# Shaping a nanobody against a response regulator receiver domain

The surface this nanobody covers is made of exposed loops, a stretch of strand and parts of the neighbouring helices, with leucines and prolines lying among charged and polar side chains. It belongs to a response regulator receiver domain-containing protein from Alphaproteobacteria. All structures and binding effects described here are computational predictions, and none comes from experiment.

Target sequence: MDMCDLVEEAGFEAVLARDADHAIAILTGRLDITIVFTDIDMPGSMNGLKLAAAIRERWPPIEIIITTAGLAPDLSSLPARAIFLPKPLVPDDAIRTLQTLAP

Starting nanobody: QVQLVESGGGLVQPGGSLRLSCAASGSISGIVLSGWYRQAPGEQRESVASMANSGNTYYADSVKGRFTISRDNAKNTVALQMNSLKPEDTAVYYCHAYVLEDRGASNYWGQGTQVTVSS

Predicted structure:
Amino acid sequence: MDMCDLVEEAGFEAVLARDADHAIAILTGRLDITIVFTDIDMPGSMNGLKLAAAIRERWPPIEIIITTAGLAPDLSSLPARAIFLPKPLVPDDAIRTLQTLAP
Amino acid sequence: QVQLVESGGGLVQPGGSLRLSCAASGSISGIVLSGWYRQAPGEQRESVASMANSGNTYYADSVKGRFTISRDNAKNTVALQMNSLKPEDTAVYYCHAYVLEDRGASNYWGQGTQVTVSS
């Protein structure tokens, strides 16, 4: 996917999740995930905003990037330190954001 | 720093039109999304329309077909053309910019302009 290409161009290993539940399972089983990039409109039991809130609560150090193809939510109410990137993703914005968030 | 200055609010009869304008100044190169929010008394602030740096536009369902967001890059302004106004559009309208900074992102807001739709 184009997002995986951007993540790898920024210097990270991309790990894909099918939905929010799969993302939680990956995060529970791996200690090396540092950034979660999620779409608000992802399929599954919860949307990307609920996923982001859960991740901030359970794994506070993990950085969060949120995107959507539709009307942005109230961006001042995003989980602490979360970053929003509108679609279509501008590669320079996405890569710079990922690199800024790297440890 | 980004400064946002709105204009164009006022009182209008149902079915009328208003055009809101917002001039952005300062460190504007990092803006990735700009647009308009509104808040009626006792209500939560809601997104009305926005434009991404790609040029794509987005609208709340309640305003689709009546409101049009546009941008003049030469003047660094974003405008909201509001047609077929209804009493439920009465609110304070805020210009908004979402800006990527070196460490994170920032929301910038105008002071708000009152739009009142009443006979």

Residues are numbered sequentially along each chain, without an antibody numbering scheme. Every mutation is in the nanobody, and each mutant is built on the running best and compared with it.

## CDR1 and CDR2 beside the target's loops

Does mutating L to I at position 33 and Y to S at position 59 sacrifice binding strength?

Prediction: Yes, a great deal. Beforehand, L33 in CDR1 only grazes target A72, L75, F84 and P86, and Y59 in CDR2 is just within reach of target L71. The mutant cannot be placed reliably on the target. Such faint contacts do not explain the loss, and neither mutation can be blamed alone.

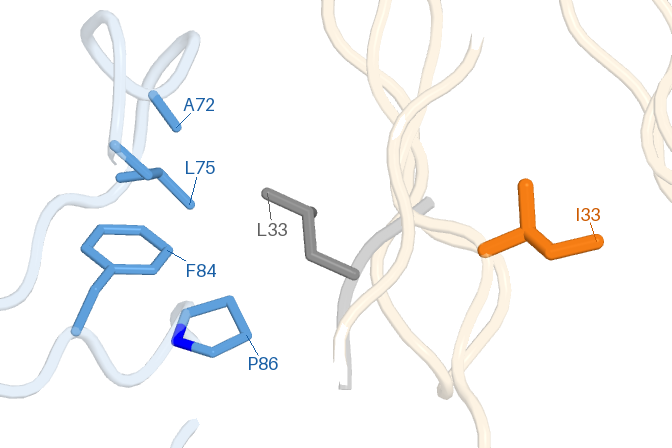
L to I at position 33, overlaid on the earlier design's pose near target A72, L75, F84 and P86, with the old side chain gray, the new one orange and target residues blue. Dashes in these pictures mark polar contacts in a single prediction; the text goes by what most predictions agree on, which may be fewer bonds.

Is the mutant with S to T at position 50 a stronger or weaker binder than the running best?

Prediction: Stronger. S50 in CDR2 hardly reaches target L71, whereas threonine packs against it, probably helped by its extra methyl group. Nanobody S47 also gains a hydrogen bond to the backbone of target A72, although nanobody Y37 stops packing on target D74. This mutant becomes the running best.

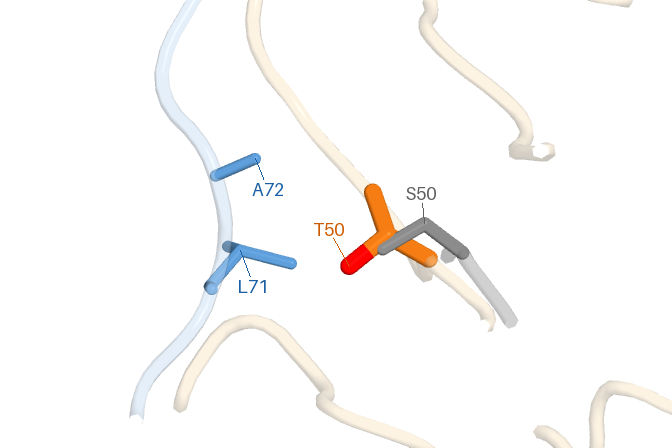
S to T at position 50, with target L71 and A72.

How does the mutant with V to I at position 32 bind compared with the running best?

Prediction: It binds more weakly. V32 in CDR1 rests on target P86. Isoleucine adds target L85, and nanobody L100 picks up target R96 and T97. In the framework, however, Y37 loses its hydrogen bond to the backbone of target P73, while R45 loses its salt bridge to target D74 and its hydrogen bond to target S76. The larger side chain may tilt the nanobody away from these polar anchors, so V32 stays.

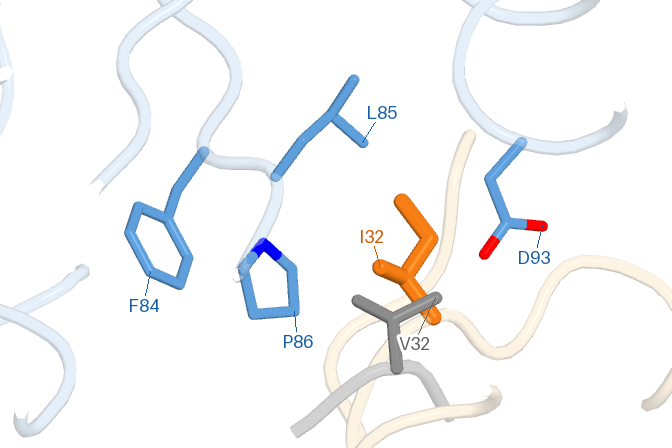
V to I at position 32, with target F84, L85, P86 and D93.

## Around target L71 and the stretch from L85 to D93

Does mutating S to F at position 54 and L to W at position 100 cost binding strength?

Prediction: Yes, heavily. S54 in CDR2 sits against target P88, and L100 in CDR3 against target L85 and D93. With both aromatic rings installed, no dependable complex emerges. Crowding is plausible, but this pair cannot show at which site.

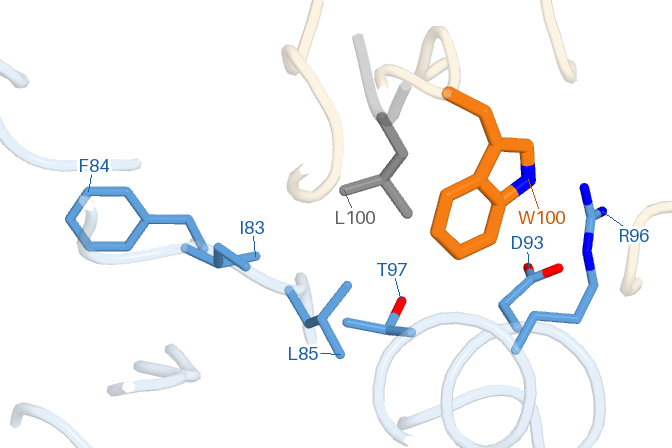
L to W at position 100, with target I83, F84, L85, D93, R96 and T97.

Do Y to M at position 58 and Y to H at position 59 make a stronger or weaker binder?

Prediction: Stronger. Y58 in CDR2 lies across target A69, G70 and L71 and hydrogen-bonds to the backbone of target K87. Methionine keeps only G70 and L71, while nanobody N56 takes over the bond to K87. H59, like the tyrosine before it, just brushes target L71. A flexible side chain at 58 may fit this loop more easily than a rigid ring, though the two mutations are not separated here. Both are carried forward.

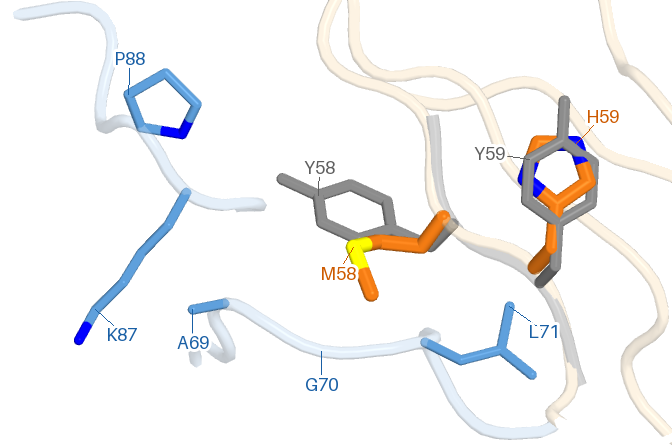
Y to M at position 58 and Y to H at position 59, with target A69, G70, L71, K87 and P88.

How do A to P at position 52 and S to M at position 54 affect binding?

Prediction: The mutant binds more tightly than the running best. In CDR2, proline keeps alanine's contact with target P86, and methionine reaches target V90 where serine lay against target P88. Nanobody T50 now packs on target A72 and hydrogen-bonds to its backbone, and framework W109 settles against target D74.

In exchange, nanobody L33 leaves target P86, N53 loses its hydrogen bond to target D93, and N56 loses its bond to target K87. Proline may stiffen the loop while methionine adds hydrophobic contact, but the credit belongs to the pair. Both join the running best.

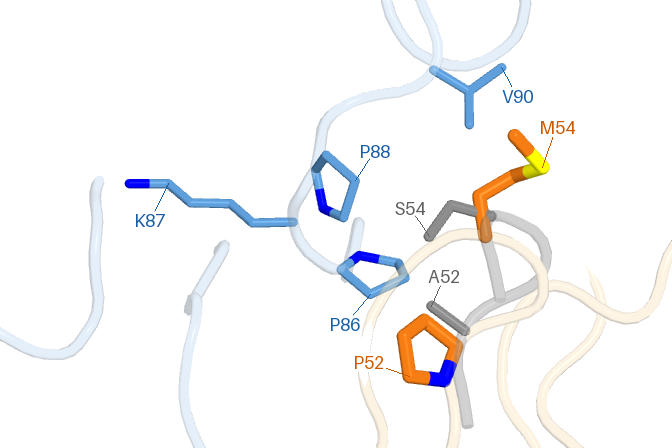
A to P at position 52 and S to M at position 54, with target P86, K87, P88 and V90.

Does mutating N to R at position 53 sacrifice binding strength?

Prediction: No, strength is about the same. N53 in CDR2 now has no lasting contact with the target. Arginine forms a salt bridge with target D93, but nanobody V32 slips off target P86. The changes may cancel, and exposed salt bridges often add little because water already serves both charges well. The running best keeps N53.

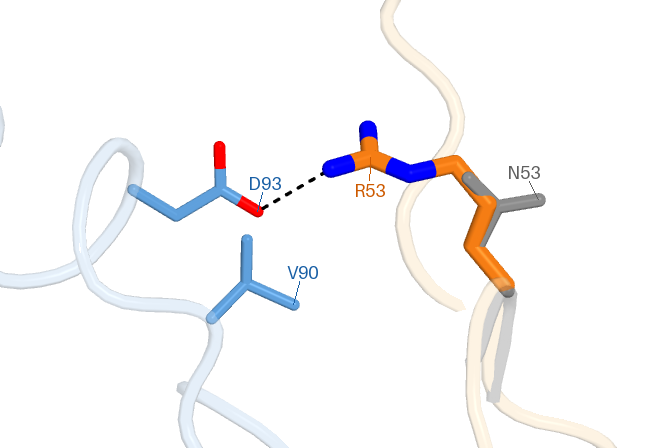
N to R at position 53, with target V90 and D93.

## The target's L71 to S76 segment

Is the mutant with N to F at position 107 a stronger or weaker binder than the running best?

Prediction: Much weaker. N107 in CDR3 lies against target L75 and S76. Phenylalanine might seem a natural partner for leucine, yet the mutant finds no convincing placement. This partly polar spot may be unable to accommodate a bulky, rigid ring.

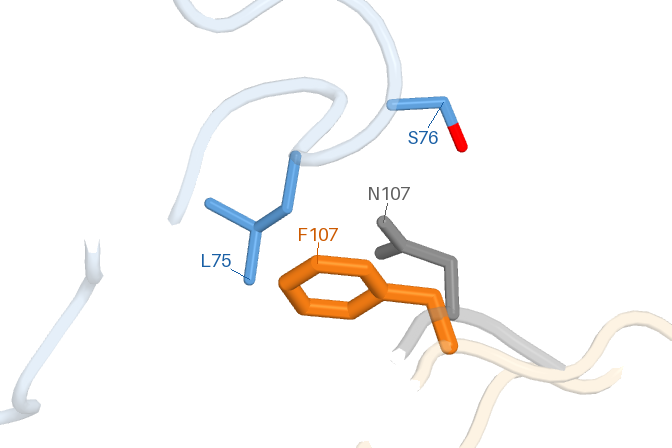
N to F at position 107, overlaid on the earlier design's pose beside target L75 and S76.

How does the mutant with M to Y at position 58 bind compared with the running best?

Prediction: It binds far more weakly. M58 packs on target G70 and L71, and restoring tyrosine leaves no trustworthy binding arrangement. Tyrosine is compatible with the starting design, but positions 50, 52, 54 and 59 have since changed. The remodelled CDR2 may no longer suit the ring, which suggests that a residue's value depends on its neighbours.

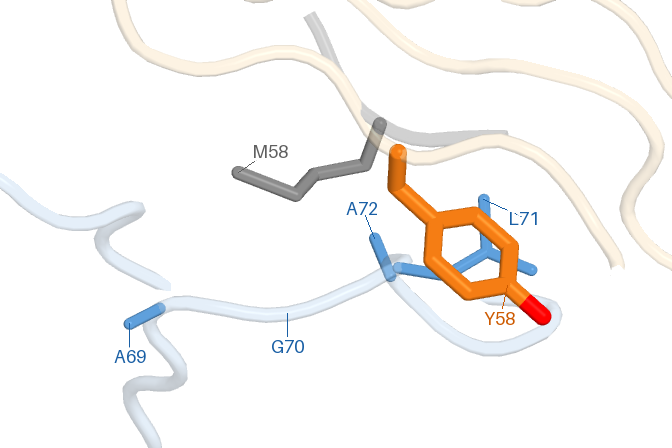
M to Y at position 58, overlaid on the earlier design's pose near target A69, G70, L71 and A72.

Does mutating H to L at position 59 and R to Q at position 103 give up binding strength?

Prediction: Yes, by a wide margin. Position 59 only skims target L71 with either residue. R103 in CDR3 hydrogen-bonds to the backbone of target T100, while the shorter, uncharged glutamine holds no steady contact. Nanobody W109 also loses its packing on target D74 and its hydrogen bond to target S76.

Nanobody L33 regains target P86 and R45 bonds to target S76 again, but these do not compensate. Losing the arginine's reach is a possible cause, though an indirect effect of L59 cannot be excluded.

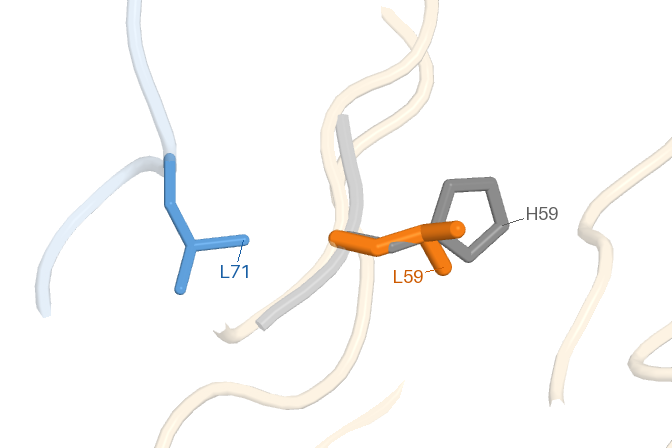
H to L at position 59, with target L71.

## CDR3 against the target's strand and helices

Is the mutant with L to F at position 100 a stronger or weaker binder than the running best?

Prediction: Far weaker. Nanobody L100 fits against target L85 and D93, whereas the phenylalanine mutant has no reliable pose. This mutation is made alone, so the loss belongs to position 100. Together with the earlier tryptophan mutant, it suggests that the space between strand and helix poorly suits an aromatic ring.

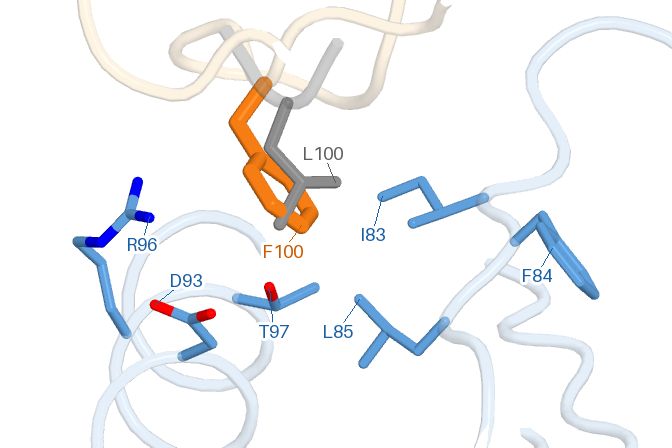
L to F at position 100, with target I83, F84, L85, D93, R96 and T97.

How does the mutant with G to A at position 104 bind compared with the running best?

Prediction: It binds more weakly. G104 in CDR3 lightly touches target I83, and alanine makes no steady contact. Nanobody L100 shifts from target L85 and D93 to I83, and V32 leaves target P86, although R45 gains a hydrogen bond to target S76. Glycine permits backbone angles that alanine disfavors, so it may let the loop seat L100 properly.

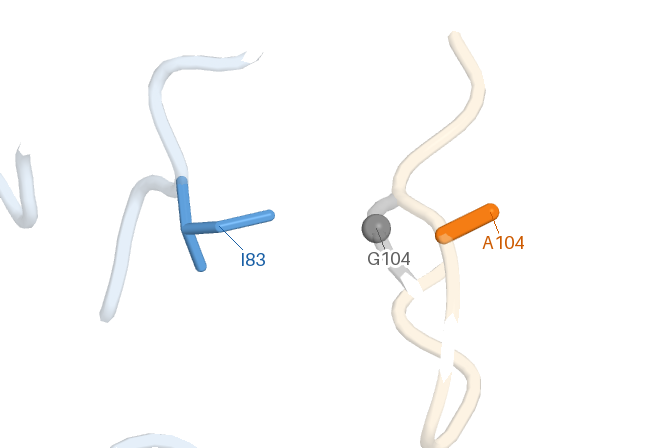
G to A at position 104, with target I83.

Does mutating Y to R at position 98 and D to W at position 102 sacrifice binding strength?

Prediction: Yes, severely. Y98 in CDR3 packs on target L75 and F84 and hydrogen-bonds to the F84 backbone, while D102 only grazes target R96 and T100. The mutant cannot be positioned with confidence. Putting a charge against a hydrophobic patch is a likely problem, but the bulky W102 may contribute too.

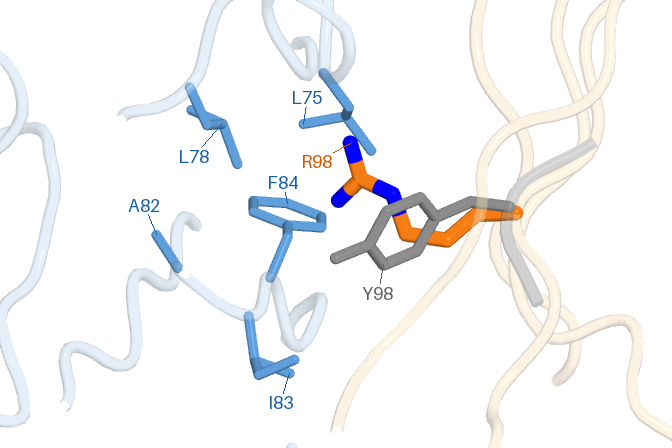
Y to R at position 98, overlaid on the earlier design's pose near target L75, L78, A82, I83 and F84.

Do L to R at position 100 and D to E at position 102 make a stronger or weaker binder?

Prediction: Weaker. Arginine gives up leucine's packing on target L85 and D93. Instead it lies against target I83, forms a salt bridge with D93 and hydrogen-bonds to target T97. E102 just brushes target T100, without aspartate's light touch on target R96. Nanobody V32 loses target P86, and W109 loses its bond to target S76.

Arginine's flexibility may let it fit where rings do not, yet the new polar contacts apparently fail to repay the losses. The share due to E102 is unknown.

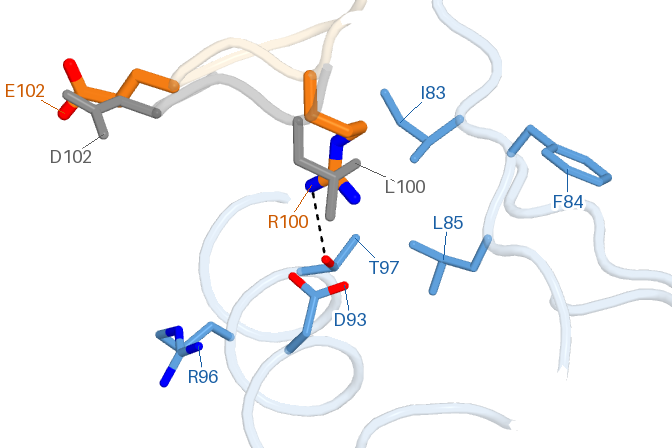
L to R at position 100 and D to E at position 102, with target I83, F84, L85, D93, R96 and T97.

How do T to S at position 50 and N to E at position 107 affect binding?

Prediction: The mutant binds more weakly than the running best. Serine keeps the hydrogen bond to the backbone of target A72 but loses threonine's packing on L71 and A72. Glutamate still packs on target L75 and S76 and adds a bond to the S76 backbone, but it brings a negative charge close to target D74.

Nanobody V32, H96 and W109 stop packing on target P86, L75 and D74 respectively, while L33 gains target P86 and R45 bonds to target S76. Both the missing methyl group and charge repulsion could contribute.

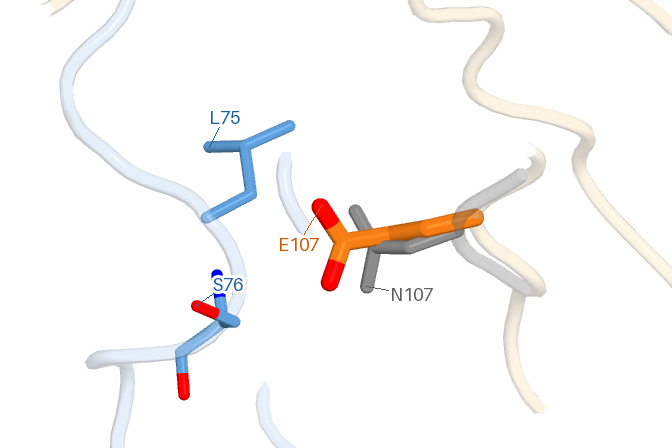
N to E at position 107, with target L75 and S76.

Does mutating Y to H at position 98 and L to I at position 100 cost binding strength?

Prediction: Yes, a great deal. Nanobody Y98 covers target L75 and F84 and bonds to the F84 backbone, and L100 rests on target L85 and D93. The mutant yields no credible complex. Histidine is smaller and more polar than tyrosine, and isoleucine branches closer to the backbone than leucine, so either could spoil the fit.

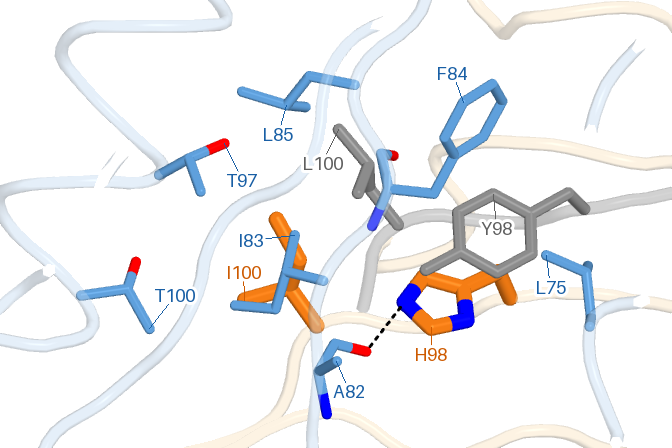
Y to H at position 98 and L to I at position 100, with target L75, A82, I83, F84, L85, T97 and T100.

## What this target wants from a binder

The best design overall carries S to T at position 50, A to P at 52, S to M at 54, Y to M at 58 and Y to H at 59, all in CDR2. It is predicted to bind far better than the starting nanobody, with a confidently modelled interface.

Best design: QVQLVESGGGLVQPGGSLRLSCAASGSISGIVLSGWYRQAPGEQRESVATMPNMGNTMHADSVKGRFTISRDNAKNTVALQMNSLKPEDTAVYYCHAYVLEDRGASNYWGQGTQVTVSS

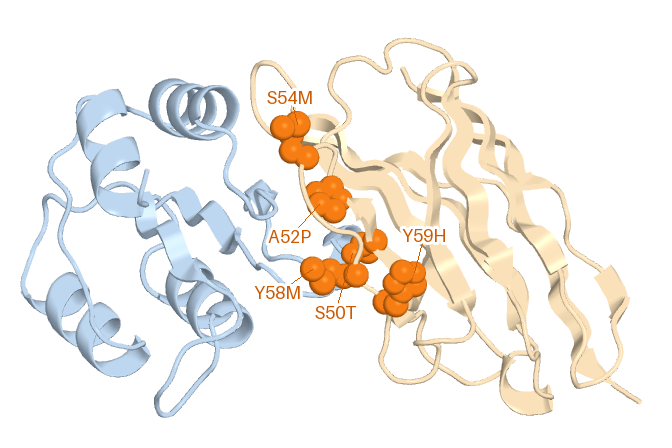
The whole final complex, with the target pale blue, the nanobody pale orange and side chains that differ from the start shown as orange spheres.

The predictions favor modest or flexible side chains along the target's loops. Nanobody T50 supplies both packing and a hydrogen bond at target L71 and A72, and M58 covers target G70 and L71. Nanobody V32 and P52 rest on target P86, and M54 reaches target V90, with P52 and M54 supported only as a pair.

In CDR3, they favor leucine at 100 against target L85 and D93, and glycine at 104. They also support keeping Y98 on target L75 and F84, and R103 at the backbone of target T100, though these two are only changed alongside other mutations. Around target P73 to S76, nanobody Y37, R45, S47, H96, N107 and W109 complete the interface, with R45 pairing its positive charge with target D74.

The predictions argue against aromatic rings at nanobody positions 100 and 107, tyrosine at 58 in the remodelled CDR2, extra bulk at 32 and, less certainly, a negative charge near target D74. Adding a salt bridge to target D93 brings no predicted gain in either mutant that forms one, so a new contact is best judged together with whatever it displaces.